Editing an antibody against a ThiS family protein

The target is a ThiS family protein from Ruegeria arenilitoris, or possibly one domain of it. The site is largely a strand surface with adjoining loops, mixing acidic side chains with aromatic and other hydrophobic ones. The binder is an antibody Fv. All structures and outcomes here are computed, and none comes from a laboratory measurement.

Target sequence: MVEVHLWSGLRSLTGGREVVEIQAETTGELLRELVRLHPQLQAPIDAGVSVAVNGRIIAAGLSEPIPEGAEVYLMQRLRGG

Starting antibody: VH: QVQLVQSGAEVKKPGSSVKVSCKASGGNFSISRLSWVRQAPGQGLEWMGWIILMLDSENYAQKFQGRVIITADESSNTAYMELNSLKSEDTAVYYCAKRGYGPDSSGRSYSIRALAIWGQGTMVTVSS VL: DIVLTQTPLSLPVSLGDQASISCRSSQSHVDSNGNDLLHWYLQKPGQSPKLLIYKASNRASGVPDRFSGSGSGTDFTLKISRVEAEDLGVYFCSQSDKYYRVTFGAGTKLELK

Computed backbone of the complex, before any changes:
Amino acid sequence: MVEVHLWSGLRSLTGGREVVEIQAETTGELLRELVRLHPQLQAPIDAGVSVAVNGRIIAAGLSEPIPEGAEVYLMQRLRGG
Amino acid sequence: QVQLVQSGAEVKKPGSSVKVSCKASGGNFSISRLSWVRQAPGQGLEWMGWIILMLDSENYAQKFQGRVIITADESSNTAYMELNSLKSEDTAVYYCAKRGYGPDSSGRSYSIRALAIWGQGTMVTVSS
Amino acid sequence: DIVLTQTPLSLPVSLGDQASISCRSSQSHVDSNGNDLLHWYLQKPGQSPKLLIYKASNRASGVPDRFSGSGSGTDFTLKISRVEAEDLGVYFCSQSDKYYRVTFGAGTKLELK
Repeated sequence: MVEVHLWSGLRSLTGGREVVEIQAETTGELLRELVRLHPQLQAPIDAGVSVAVNGRIIAAGLSEPIPEGAEVYLMQRLRGG
Repeated sequence: QVQLVQSGAEVKKPGSSVKVSCKASGGNFSISRLSWVRQAPGQGLEWMGWIILMLDSENYAQKFQGRVIITADESSNTAYMELNSLKSEDTAVYYCAKRGYGPDSSGRSYSIRALAIWGQGTMVTVSS
Repeated sequence: DIVLTQTPLSLPVSLGDQASISCRSSQSHVDSNGNDLLHWYLQKPGQSPKLLIYKASNRASGVPDRFSGSGSGTDFTLKISRVEAEDLGVYFCSQSDKYYRVTFGAGTKLELK
């Protein structure tokens, strides 16, 4: 079980929740479970997100591992290049 | 490892404001929770609030709600704590602190949910 | 709102003594995996606090094994098996809630008799 912290712009899409508890072992599983529990998150996720796990931004793979009890941040993807 | 370096000591008059800076080096500060904690001379520790810049999220202790503003600047890797309407009771050392990572007793690396990394502190004296 | 009660507030010791410090919380707070969100810090004079124990019983990096934390729910204990001069200072317990808000105990001063 991990706690996924959502950026402020997503709160209206999760009933006002800032944190969602997810059982997931990979980034792909995490994103799928987020959408399963909160279908309105599909559009922001399709638009692009970054995932940070325990203070580190994770490479853009769907198979990246998420340790048990990790602090996960779902961030709006910011691109300068 | 992340280091937190704070701005220098300040002497302020009652009714004014103070803004203390906390610059991080050795890590991406904007994607972690940073807290501010103060300690009056000879007293205990008092949590003031936290910020997570990349989530546009903050939380303040009720005692400071309305008087404290915590901000951060990603480009300079610096957080700020502004305390308004200063009183003599606000004389304290102000610390920034954040979570870190480290092995538990079993040797595995985990996120430490406690405040593992502390700045050196900034003395703010409020006197007329 | 969490209230943490530390006892004793002052603990005079001789070097080599065993020391025991209690922290009682008004509320139980655990993470999603059931770990108690109770932590211990040591602050030496003129220094920033240093994390000793996190999640009730886990020693932070570099903390000697003479320090041990125990307890669950609302009752927690920090023990030092043999006090050394470098252990003198003020010990704080701390608890965070589900919104990551933090409360500190009033502190226990470990000092020489």

Antibody residues are marked HC (heavy chain) or LC (light chain) and numbered sequentially along each chain; unmarked residues are the target's. At the start, HC L55 packs against H5, W7 and Y73, while HC I31 rests on G55, I57 and M75. HC R33 and HC R99 form salt bridges with E71, and HC R113 forms one with E3. Each step edits the current lead, initially this antibody, and is compared with it.

Step 1. The predicted affinity conferred by HC L55M and HC D56T falls far below that of the current lead. Besides its packing, HC L55 makes a backbone hydrogen bond with S8, to which HC D56 also bonds. The variant has no reliable placement on the target. A flexible methionine may fill the leucine's niche poorly, but the threonine could equally be responsible.

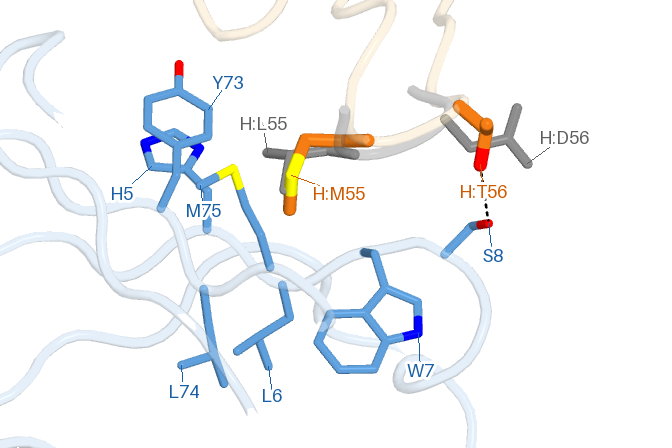
HC L55M and HC D56T near H5, W7, S8 and Y73, with old side chains gray, new ones orange and target residues blue. These views use one predicted model apiece and draw its polar contacts as dashes; the description keeps to bonds found in a majority of the models.

Step 2. HC S32D, HC Y101I, LC S32T and LC Y100W together make little difference to predicted binding. HC D32 only grazes Y73, as the serine does. HC I101 keeps the tyrosine's packing on N54 but loses G55, and LC T32 shifts from M1 to E3 and E21. LC W100 trades hydrogen bonds to E3 and H5 for packing on E71, which also gains a bond from HC S111. Gains and losses may cancel, and the lead stands.

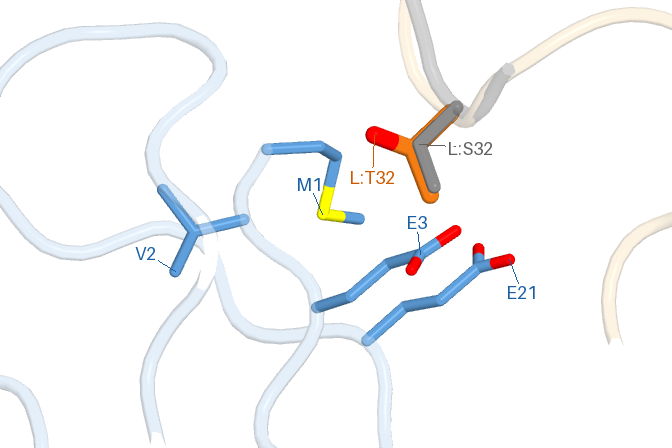
LC S32T with target M1, E3 and E21.

Step 3. With LC A60F, modelled binding is essentially unaffected. Neither side chain at this CDR-L2 position makes lasting contact with the target, so the added ring presumably has nothing to pack against. The edit is dropped.

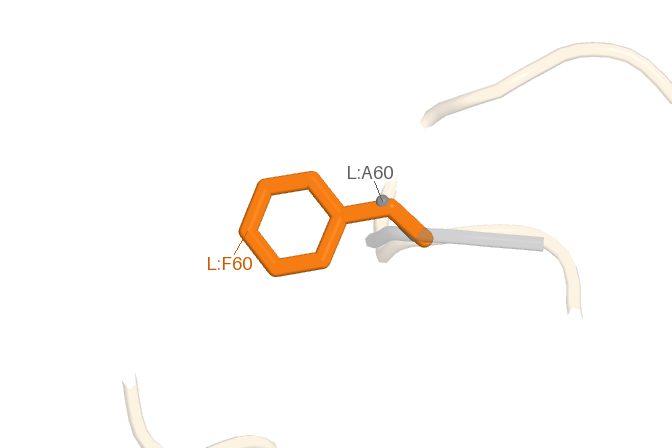
LC A60F, with the old binder laid onto the new pose and no target residue near enough to draw.

Step 4. The HC I31G and HC L55G variant's predicted affinity decreases sharply, and its position on the target becomes uncertain. Glycine removes the side chains that cover G55, I57 and M75 on one hand and H5, W7 and Y73 on the other. Lost hydrophobic burial and looser loops are likely causes, though the edits cannot be separated.

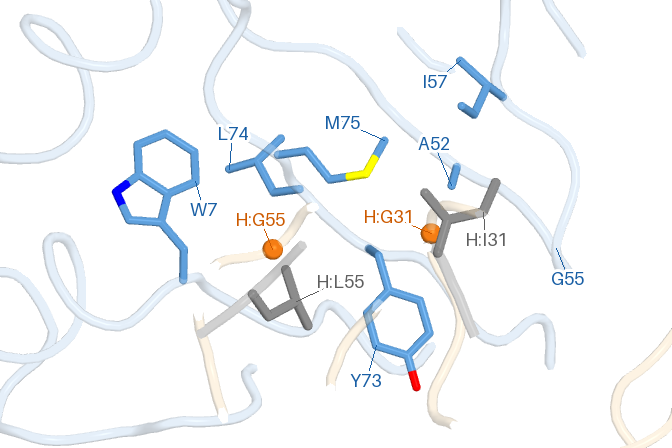
HC I31G and HC L55G with target W7, G55, I57, Y73 and M75.

Step 5. Compared with the current lead, HC L55F, HC Y101T, HC S111K and LC S32N are predicted to bind far worse. The original residues touch the W7 patch, N54 and G55, the edge of E71, and M1, respectively; the variant yields no dependable complex. Flexible, absent and bulky side chains at HC position 55 have now all accompanied large losses. That suggests leucine's shape matters, although it is never changed alone.

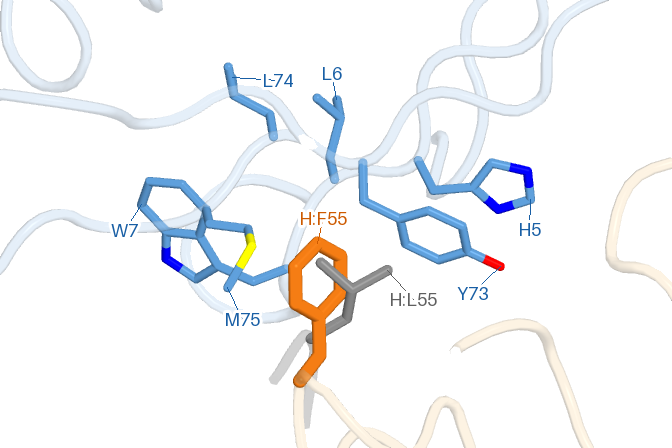
HC L55F with target H5, W7 and Y73.

Step 6. HC Y110H is classed as neutral for predicted affinity. The tyrosine has no stable contact, and histidine merely brushes N54 and E68, probably too lightly to matter. The lead is unchanged.

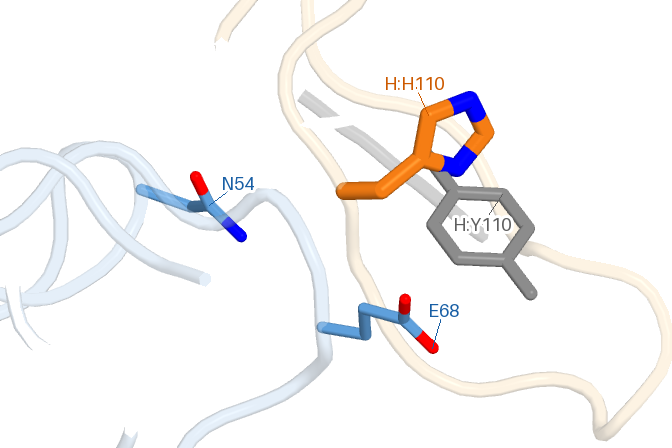
HC Y110H with target N54 and E68.

Step 7. The affinity expected from HC S109T roughly equals that of the current lead. Where serine has no consistent contact, threonine hydrogen-bonds to N54 through its backbone. Such a bond may do little more than replace one to water, and the edit is not kept here.

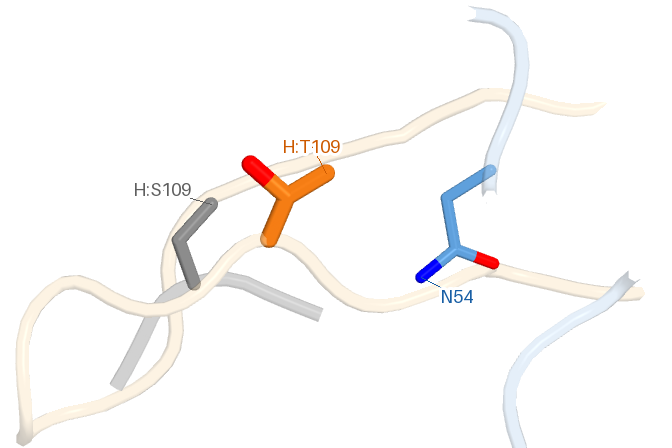
HC S109T with target N54.

Step 8. HC S32H, HC R33Y, HC D56E and LC Y100R probably leave binding much as it is. HC H32 bonds to the backbone of G55, and HC E56 preserves bonding to S8. HC Y33 gives up the E71 salt bridge, while LC R100 keeps H5 and exchanges E3 for a salt bridge with E18. HC S109 and HC S111 gain bonds to N54 and E71. These polar contacts seem able to substitute for one another, and the lead stays.

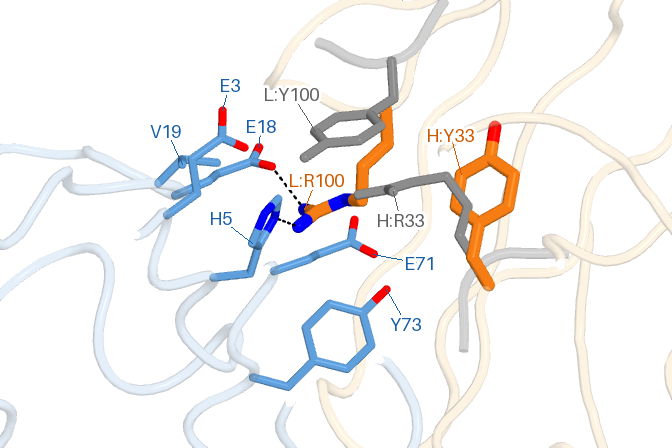
LC Y100R and HC R33Y with target E3, H5, E18, E71 and Y73.

Step 9. With HC I52T and HC R113Y, predicted binding suffers badly, and no convincing pose emerges. Threonine offers less hydrophobic surface than the isoleucine that packs on Y73, and tyrosine cannot replace arginine's salt bridge with E3. Either loss could account for the result.

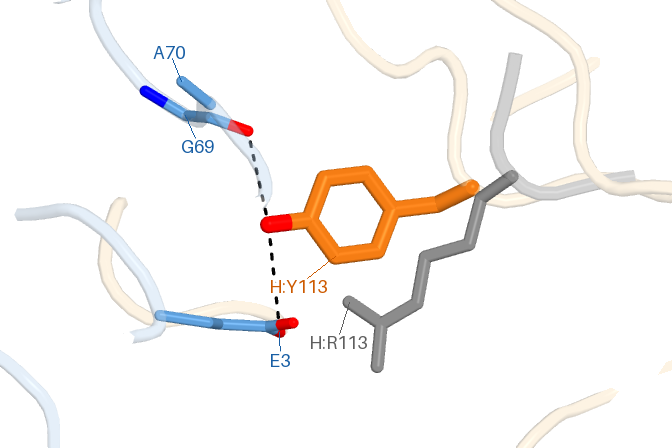
HC R113Y with target E3, G69 and A70.

Step 10. The HC M54A variant's predicted affinity increases, making it the current lead. Methionine packs on M75 and L78, whereas alanine touches only M75. Reduced contact does not itself explain a gain; perhaps the small side chain lets CDR-H2 settle more comfortably. Here a lone edit can take the credit.

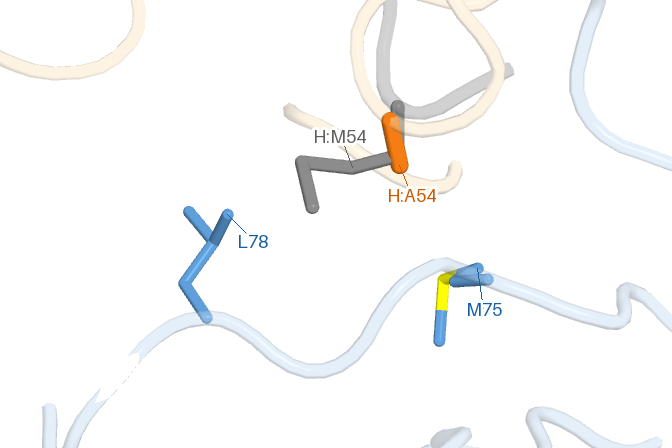
HC M54A with target M75 and L78.

Step 11. Against the current lead, HC R33L comes out about level in predicted binding. Arginine bonds to H5 and pairs with E71, while leucine makes no lasting contact. However, HC R113 now bridges to E71, HC S111 packs against it, and LC Y99 reaches V19. Neighbours apparently compensate, and the edit is set aside.

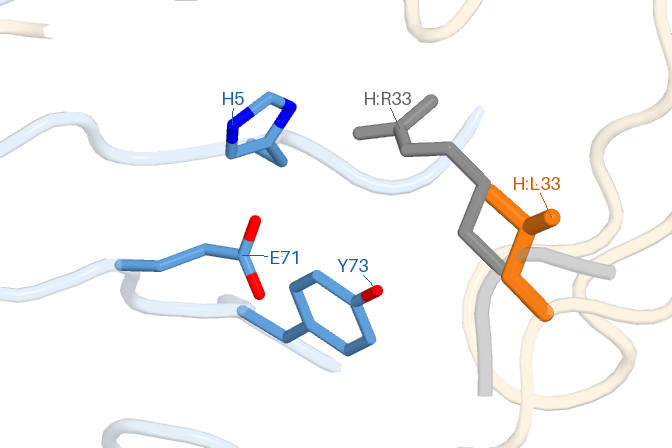
HC R33L with target H5, E71 and Y73.

Step 12. HC P103R with LC Y99H is classed as enhancing predicted affinity, and both enter the current lead. Neither original residue contacts the target steadily. HC R103 lies near R56, a like charge that should repel it, and LC H99 only skims E18. These contacts do not explain the improvement, nor reveal which edit supplies it.

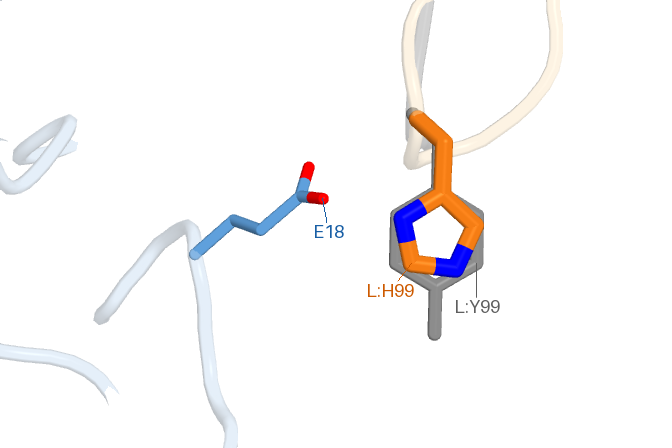
LC Y99H with target E18.

Step 13. The predicted affinity conferred by HC R33P, HC L53P, HC Y110R and LC S32D trails far behind the current lead's. HC P33 loses the links to H5 and E71, HC P53 gains a backbone bond with R79, and HC R110 stays marginal at N54. LC D32 brings negative charge close to E3 and E21. Elsewhere, HC I31 leaves I57 and LC Y100 loses its bond to E3. Repulsion and proline-induced strain plausibly outweigh new bonds to the backbones of N54 and G55.

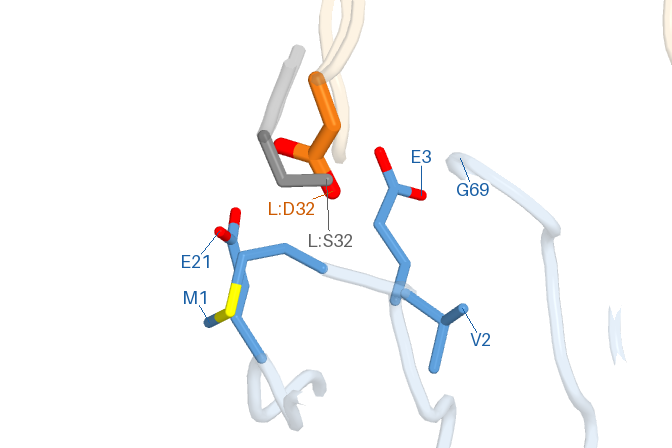
LC S32D with target M1, E3 and E21.

Step 14. HC L34Y, HC S109T, LC N33L and LC K98L together improve predicted binding and are carried forward. HC Y34, like the leucine, stays clear of the target, and HC T109 repeats the contacts serine now makes with N54. LC L33 packs on E68 and G69, which asparagine only grazes, and LC L98 packs on E3, where lysine merely brushes V19. Hydrogen bonds also shift: HC R33 moves from H5 to Y73, LC Y100 releases E3, and HC R113 and LC S32 reach the backbones of G69 and M1. The leucines' closer fit is a plausible source of the gain, but neither is tested alone.

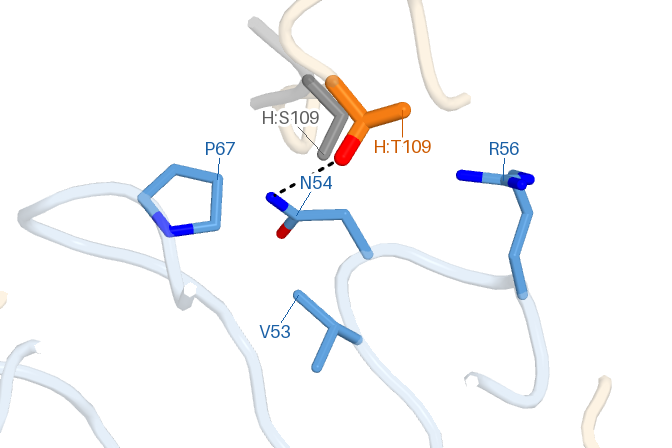
HC S109T with target N54, R56 and P67.

Step 15. With HC Y101P, HC Y110L, HC R113L and LC Y100F, modelled binding suffers greatly. All three edited HC positions disengage, costing HC Y101's hold on N54, G55 and E71 and HC R113's links to E3 and G69. LC F100 still packs on H5 and E71 but lacks the hydroxyl that bonds to them. HC T109 also loses its backbone bond to N54. The polar network probably matters collectively, and these edits are discarded.

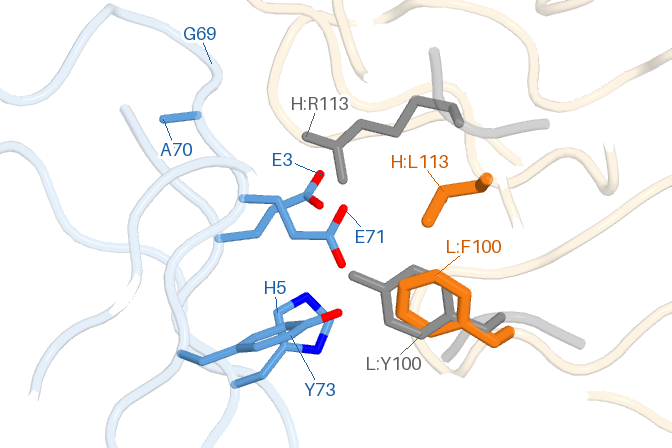
LC Y100F and HC R113L with target E3, H5, G69 and E71.

The best design is the lead from step 14, carrying HC L34Y, HC M54A, HC P103R, HC S109T, LC N33L, LC K98L and LC Y99H. It is predicted to bind far better than the starting antibody, with a confidently modelled interface.

Final antibody: VH: QVQLVQSGAEVKKPGSSVKVSCKASGGNFSISRYSWVRQAPGQGLEWMGWIILALDSENYAQKFQGRVIITADESSNTAYMELNSLKSEDTAVYYCAKRGYGRDSSGRTYSIRALAIWGQGTMVTVSS VL: DIVLTQTPLSLPVSLGDQASISCRSSQSHVDSLGNDLLHWYLQKPGQSPKLLIYKASNRASGVPDRFSGSGSGTDFTLKISRVEAEDLGVYFCSQSDLHYRVTFGAGTKLELK

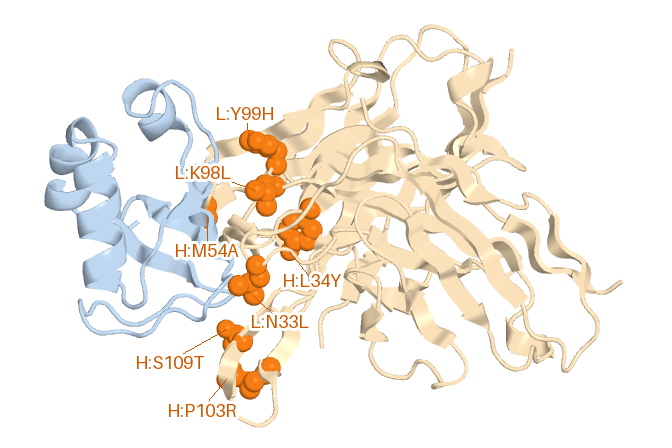
The final complex, with the target pale blue, the binder pale orange and side chains that differ from the start as orange spheres.

For this target, the predictions favor branched hydrophobic side chains on the nonpolar patches: HC L55 against H5, W7 and Y73, HC I52 on Y73, and HC I31 across I57 and M75. Beside them, small HC A54 is preferred to methionine, and HC D56 and HC S57 supply hydrogen bonds to S8 and R11. The acidic residues suit positive or hydroxyl-bearing partners: HC R113 for E3, and HC R99, HC Y101 and LC Y100 for E71, although both tyrosines can be replaced in some combinations. Leucines at LC positions 33 and 98 appear to add useful packing, while HC R33 seems dispensable. The changes to avoid, each seen only in combination, are replacing HC L55 or HC R113, shrinking HC I31 or HC I52, putting proline into contacting heavy-chain loops, and placing an acid near E3 and E21.